Designing a nanobody against an Actinomycetes thiol-disulfide oxidoreductase

The target is a thiol-disulfide oxidoreductase from Actinomycetes: MSGTLFFDGKCGMCTRSRDFLLKLNRTGELHTEPLQTPGTSERLGIPDSALMDAVRWLDSNGDVYAGAEAANAAVSAALGTRIPLTVYRIPGIRSLEDAVYRWVADHRYRLPGTTPYCESHPVSC

The starting nanobody, numbered sequentially along its chain, is: QLQLVESGGGLVQAGGSMRLSCAASRNIRNYVMGWHRQAPGKQRELVAKILEKSTLYADSVKGRFTISRDNTKNTVYLQMNSLKVEDTAVYYCAAADFDEDEDYWGQGTQVTVSS

This is the structural model for those sequences.
């Protein structure tokens, strides 16, 4: 399961989470890009006004996932197992994870993290 | 690793045009390529970026500068038109690879715009 996780590169917590997932990346199938890269809105088919609302997952077939689903797809790719994504799709668990994800996303700039990706790698953003 | 060599800089009169080139040592198809500039006494600032066909420009250069790339020659261009004295700076070619988390910079080329 291969794909690209698009994350908020100006968010320190988001960068820390991305760094952690890459340490787990046993398969080499998890790739990442900041949402701030030129043309991302067009590549994902998401309006500029909504682009920063959630992380995105673009799979090898061209399908786009958002939010908690995208996070679980990225973990699944890093670990080489579909278990996280399959568990996410259980209706009660899906609702819980979507609610948790939304709260985290709404407060992401207040949560502890590391140096934002766009500060460390300004060429990418 | 990736080496970037700028060329094409020099002296030009205000209102003139100039094209900068950046030759890369290997295939640049999957890199974010860009130009940054640093005027005397100022911090380095973005001028333009390109990934595939998508471009982004600083507000100060929109409509005057055009970034383009030729993947067969591994070269990125910056066409600068309607040059102003404020455009005087050292222009740096830059590249980013998301998998290696590395930013690569060229040595820079001086562009001087005289009034």
């Amino acid at each position: 399961m291969s794909g690209t996780l698009f994350f908020d590169g100006k968010c320190g917590m988001c960068t820390r989470s991305r760094d952690f997932l890459l340490k787990l990346n046993r398969t080499g199938e998890l790739h990442t890009e900041p949402l701030q890269t030129p043309g991302t809105s067009e590549r994902l088919g998401i309006p500029d006004s909504a682009l920063m609302d959630a992380v995105r997952w673009l799979d090898s077939n061209g399908d786009v996932y958002a939010g908690a689903e995208a996070a679980n797809a990225a973990v699944s790719a890093a670990l080489g197992t579909r278990i996280p994504l399959t568990v996410y799709r259980i209706p009660g668990i899906r609702s819980l994870e979507d609610a948790v994800y939304r709260w985290v996303a709404d407060h992401r700039y207040r949560l502890p993290g590391t140096t934002p990706y766009c500060e460390s790698h300004p060429v990418s953003c | 690793q990736l080496q970037l060599v700028e060329s094409g800089g020099g002296l030009v009169q205000a209102g003139g045009s100039m094209r900068l080139s950046c030759a890369a040592s290997r295939n640049i198809r999957n890199y974010v390529m860009g130009w940054h500039r640093q005027a005397p006494g100022k911090q380095r600032e973005l001028v333009a970026k390109i990934l595939e066909k998508s471009t982004l420009y600083a507000d100060s250069v929109k409509g005057r500068f055009t970034i383009s790339r030729d993947n067969t020659k591994n070269t990125v261009y910056l066409q600068m038109n309607s040059l102003k004295v404020e455009d005087t700076a050292v222009y740096y070619c830059a590249a980013a690879d998301f998998d290696e988390d590395e930013d690569y910079w060229g040595q820079g080329t001086q562009v001087t715009v005289s009034s």

All structures and binding effects here are model predictions, and experiments might show something different.

1. What happens when S54K puts a long, positive side chain in the nanobody's CDR2? Predicted binding stays about the same. The serine rests against target P38, while the lysine reaches target G39 and E42 instead. One contact seems to substitute for another, and the starting sequence remains the working design.

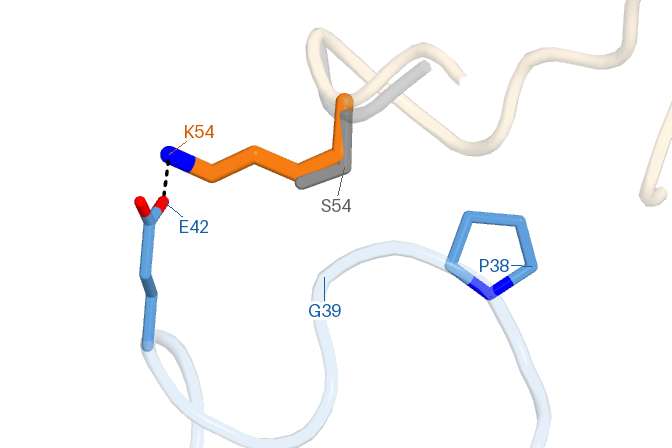
S54K is shown near target P38, G39 and E42, with the old side chain gray, the new one orange and target residues blue. Only one of the repeated predictions is pictured each time, with dashes for its possible hydrogen bonds; the text follows the consensus of the predictions, so the two can differ.

2. How does the design fare with D101S, which trades an acid in CDR3 for a small, neutral side chain? It is predicted to bind far worse. The aspartate forms a salt bridge with target R18 and a hydrogen bond to target Y117, and it lies against target H121, bonding to it through its own backbone. With serine, the nanobody cannot be placed reliably. Losing the charge and reach needed for R18 is a likely cause, so D101 stays.

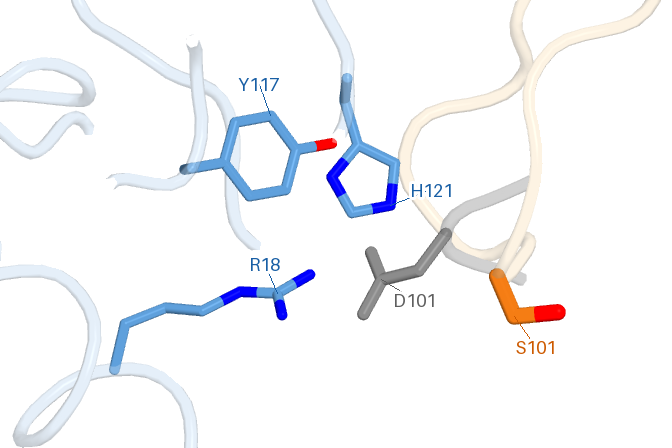
D101S is shown with target R18, Y117 and H121.

3. What do two prolines, V32P in CDR1 and S54P in CDR2, do together? The modelled interaction gets weaker. Beforehand, V32 only grazes target T37 and V123, and S54 meets target P38; afterwards, the binding arrangement is uncertain. Proline restricts the backbone and removes its amide hydrogen, which may disturb the nanobody's local shape. Either mutation could be responsible, and neither is kept.

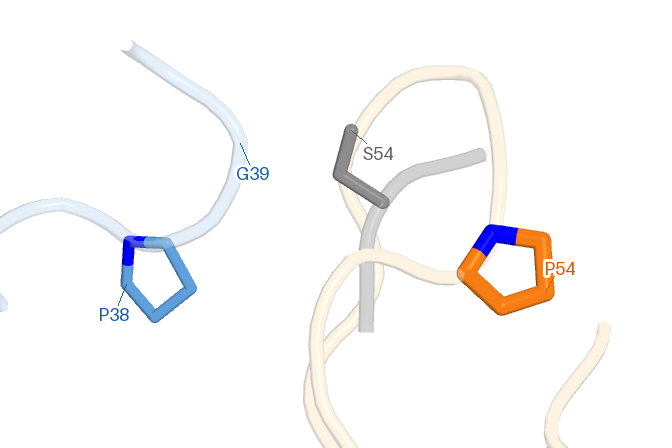
S54P is shown beside target P38 and G39.

4. What follows from F98W, which enlarges an aromatic ring in CDR3? This design is predicted to bind worse. Phenylalanine sits among target E33, P34, T37 and S124. Tryptophan keeps the others but loses S124, so the extra bulk brings no new partner. The larger ring may fit poorly between these parts of the target, and the working design keeps F98.

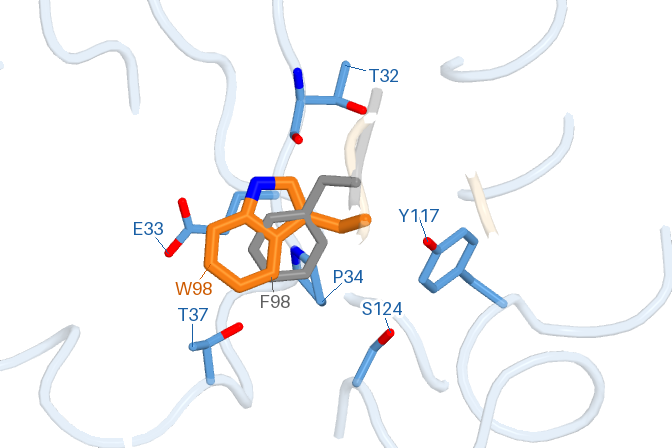
F98W is shown among target E33, P34, T37 and S124.

5. How does CDR3 respond to D103H, an imidazole ring in place of an acid? The modelled interaction becomes much weaker. D103 lies against target H121 and V123 and hydrogen-bonds to the backbone of V123, whereas the histidine design has no dependable placement. A compact carboxylate is a good acceptor for a backbone amide, and the ring probably cannot reproduce that geometry. D103 is retained.

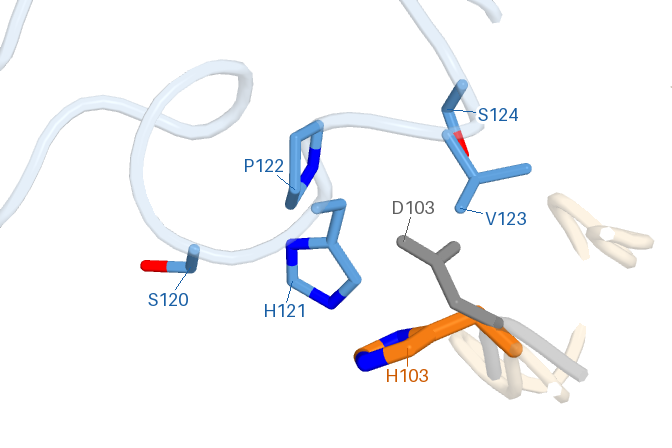
D103H is shown along the target stretch from S120 to S124.

6. What if S54G removes the side chain at this CDR2 position altogether? The nanobody is predicted to bind worse. Serine's contact with target P38 disappears, and glycine finds no lasting partner. Since lysine is tolerated while touching nearby residues, the position may need some side chain against the target, although glycine's extra flexibility could also matter. The mutation is dropped.

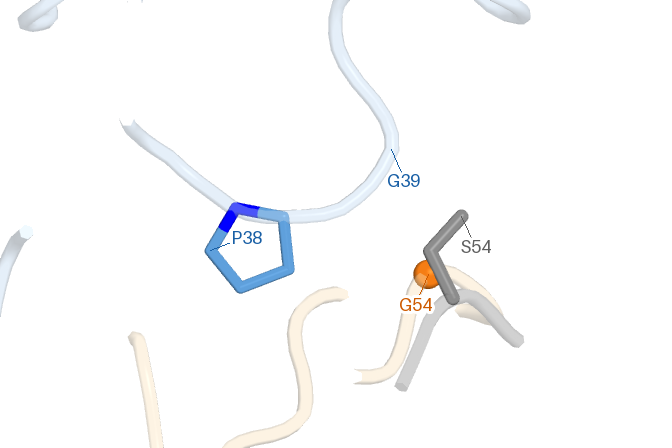
S54G is shown next to target P38 and G39.

7. What comes of adding two large aromatics to CDR3 with A96Y and E102W? Predicted binding is far worse. A96 fits against target V123 and S124, while E102 only brushes target H121. With both replaced, no trustworthy complex emerges. Tyrosine may crowd a space suited to a methyl group, but its effect cannot be separated from the tryptophan's. Both are discarded.

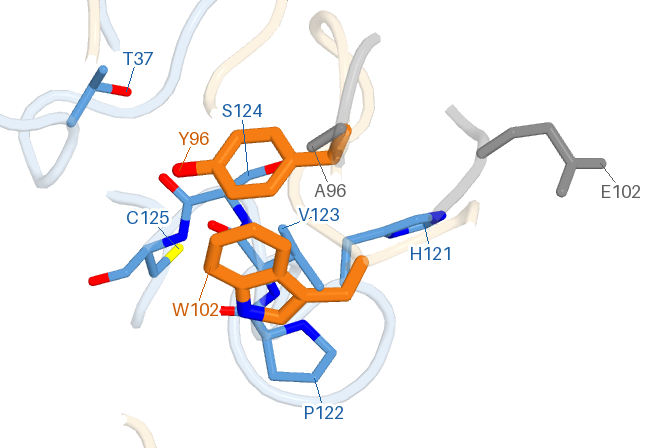
A96Y and E102W are laid onto the working design's pose, near target T37 and H121 through C125.

8. What does F98P do, swapping the CDR3 aromatic for a small, rigid ring? The design is predicted to bind better. Proline keeps target E33 and T37 but gives up P34 and S124. Elsewhere, nanobody V32 gains contact with target P38 and S124, and the backbone of nanobody E100 hydrogen-bonds to target Y117. Nanobody L51 loses target T37, and A96 loses target S124. Taken with the tryptophan result, this suggests that loop shape matters more here than ring size. F98P enters the working design.

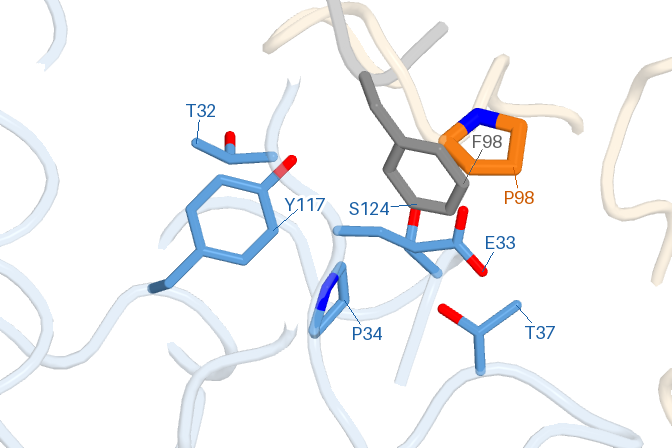
F98P is shown among target E33, P34, T37, Y117 and S124.

9. How do L51Y and L56R, replacing two CDR2 leucines, affect the design? The modelled interaction gets stronger. L51 touches target P38, and tyrosine covers T37 as well. L56 has no steady partner, whereas arginine lies against target P38 and hydrogen-bonds to the backbone of target Q36 and C125. Nanobody K49 also regains bonds to the backbone of target P122 and V123, and D99 gains one to that of target T32, though V32 leaves target P38. Arginine's long reach and hydrogen-bond donors plausibly suit exposed carbonyls, but the credit belongs to the pair. Both are carried forward.

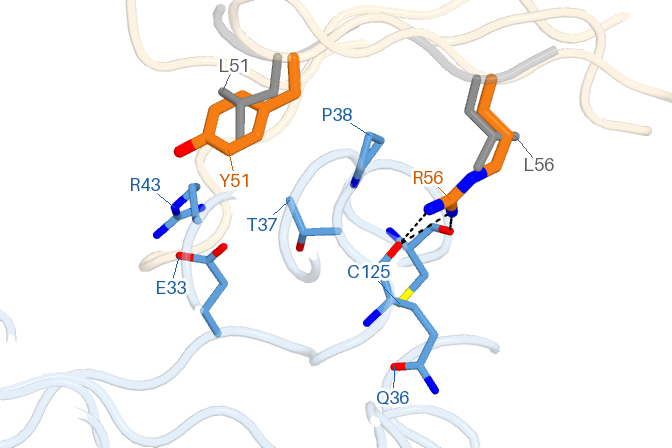
L51Y and L56R are shown with target Q36, T37, P38 and C125.

10. What difference does D99E make by lengthening a CDR3 acid by one carbon? The nanobody is predicted to bind better. Aspartate hydrogen-bonds to target H31 and the backbone of target T32. Glutamate gives up those bonds, still rests on H31, and reaches a new hydrogen-bond partner, target T4. It also comes close to the like charge of target E33, so the contacts do not clearly explain the gain. D99E joins the working design.

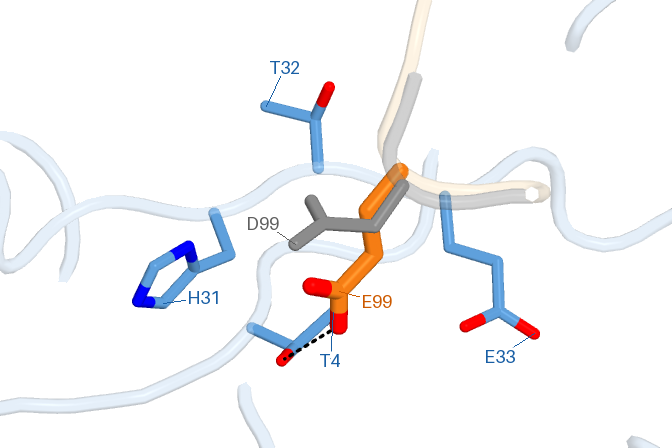
D99E is shown with target T4, H31, T32 and E33.

11. What happens when A95N and D101Y arrive together in CDR3? The modelled interaction gets far weaker. Position 95 hardly reaches target V123 with either side chain. Y101 keeps its backbone bond to target H121, leans on target R18 and L22, and bonds to the backbone of target T32, but the salt bridge is gone. Nanobody V32 gains target V123, while R56 loses target P38 and E99 loses target T4. As with D101S, the missing charge is a likely cause, though A95N may contribute. Neither is adopted.

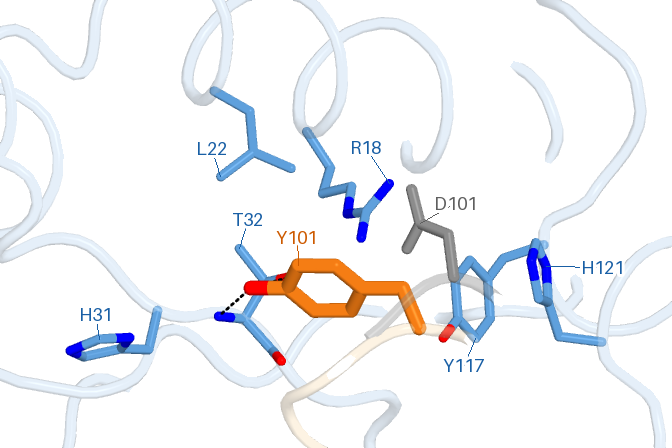
D101Y is shown with target R18, L22, T32 and H121.

12. What is the effect of A96G, which takes a single methyl group out of CDR3? The design is predicted to bind worse. Alanine sits against target V123, while glycine only skims V123 and S124. The nanobody backbone at P98 gains a bond to target Y117, but K49 loses its bond to target C125 and E99 its bond to target T4. The methyl group probably helps seat the loop, and A96 stays.

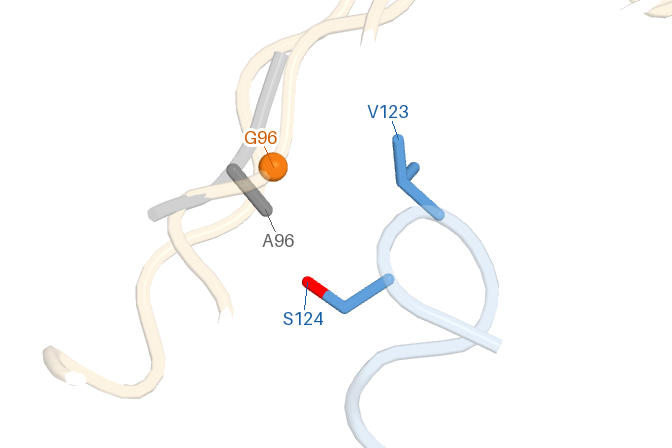
A96G is shown beside target V123 and S124.

13. How does K53T, which removes a positive charge from CDR2, turn out? The modelled interaction is essentially unchanged. Neither lysine nor threonine holds a contact with the target, which probably explains the indifference. The working design keeps K53.

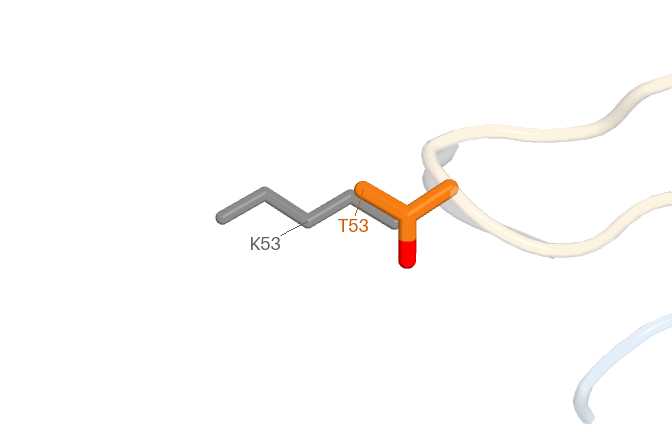
K53T is shown, with no target residue close enough to draw.

14. What about S54A, which removes only the serine's hydroxyl? The design is predicted to bind about as well as before. Alanine rests on target P38 just as serine does. Set beside the glycine result, this suggests that the side chain's first carbon is useful and the hydroxyl dispensable. The mutation is not carried forward.

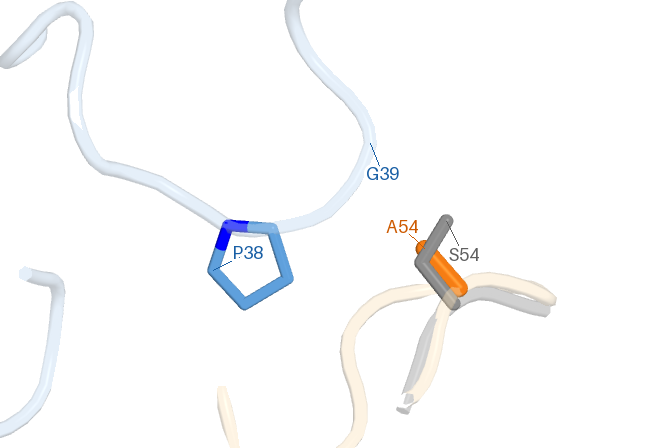
S54A is shown near target P38 and G39.

15. Where do R29A in CDR1 and E52Y in CDR2, each replacing a charged residue, leave the design? Predicted binding is about the same. Neither position engages the target consistently, before or after. Even a large aromatic seems to add little without a surface within reach, and the working design is unchanged.

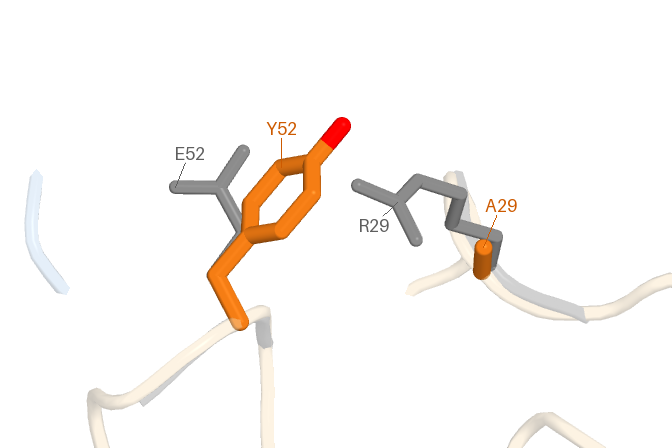
E52Y and R29A are shown, with no target residue near enough to draw.

16. What results from pairing S54A with E100L, a hydrophobic replacement in CDR3? The modelled interaction holds roughly level. A54 keeps the contact with target P38, and L100 keeps the hydrogen bond to target Y117, which uses the nanobody's backbone and so need not depend on glutamate. Nanobody E99 loses its bond to target T4 at no evident cost, which cautions against crediting that bond alone for the effect of D99E. Neither mutation is kept.

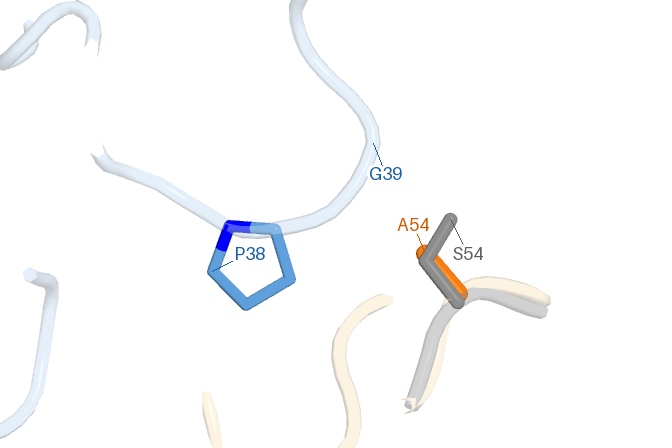
S54A is shown with target P38 and G39.

The best design overall is design 10, which carries L51Y, L56R, F98P and D99E. It is predicted to bind far better than the starting nanobody, and its interface is modelled with confidence.

Its sequence is: QLQLVESGGGLVQAGGSMRLSCAASRNIRNYVMGWHRQAPGKQRELVAKIYEKSTRYADSVKGRFTISRDNTKNTVYLQMNSLKVEDTAVYYCAAADPEEDEDYWGQGTQVTVSS

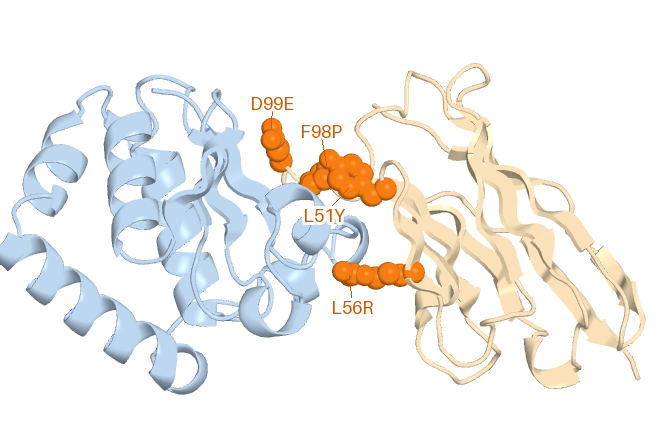
The whole final complex is shown with the target pale blue, the nanobody pale orange and side chains that differ from the start as orange spheres.

Against this target, the predictions favor a binder that grips the C-terminal stretch from H121 to C125 together with the loop from Q36 to P38. In CDR3, they favor aspartate at 101, paired with target R18, and aspartate at 103, bonded to the backbone of target V123. Nanobody A94, A96 and W105 surround that valine, and alanine is the best of the residues tried at 96. Proline is preferred to an aromatic at 98, and glutamate to aspartate at 99.

In CDR2, the favored design uses the long hydrogen-bond donors K49 and R56 to reach the target's backbone, with Y51 lying over target T37 and P38. The support for Y51 and R56 applies to them as a pair. Position 54 accepts serine, alanine or lysine, while the side chains at 29, 52, 53 and 100 appear to matter little in the mutations tried.

The predictions argue against replacing the acids at 101 and 103, enlarging the ring at 98, or putting glycine at 54 or 96. They also disfavor paired prolines at 32 and 54 and paired bulky aromatics at 96 and 102.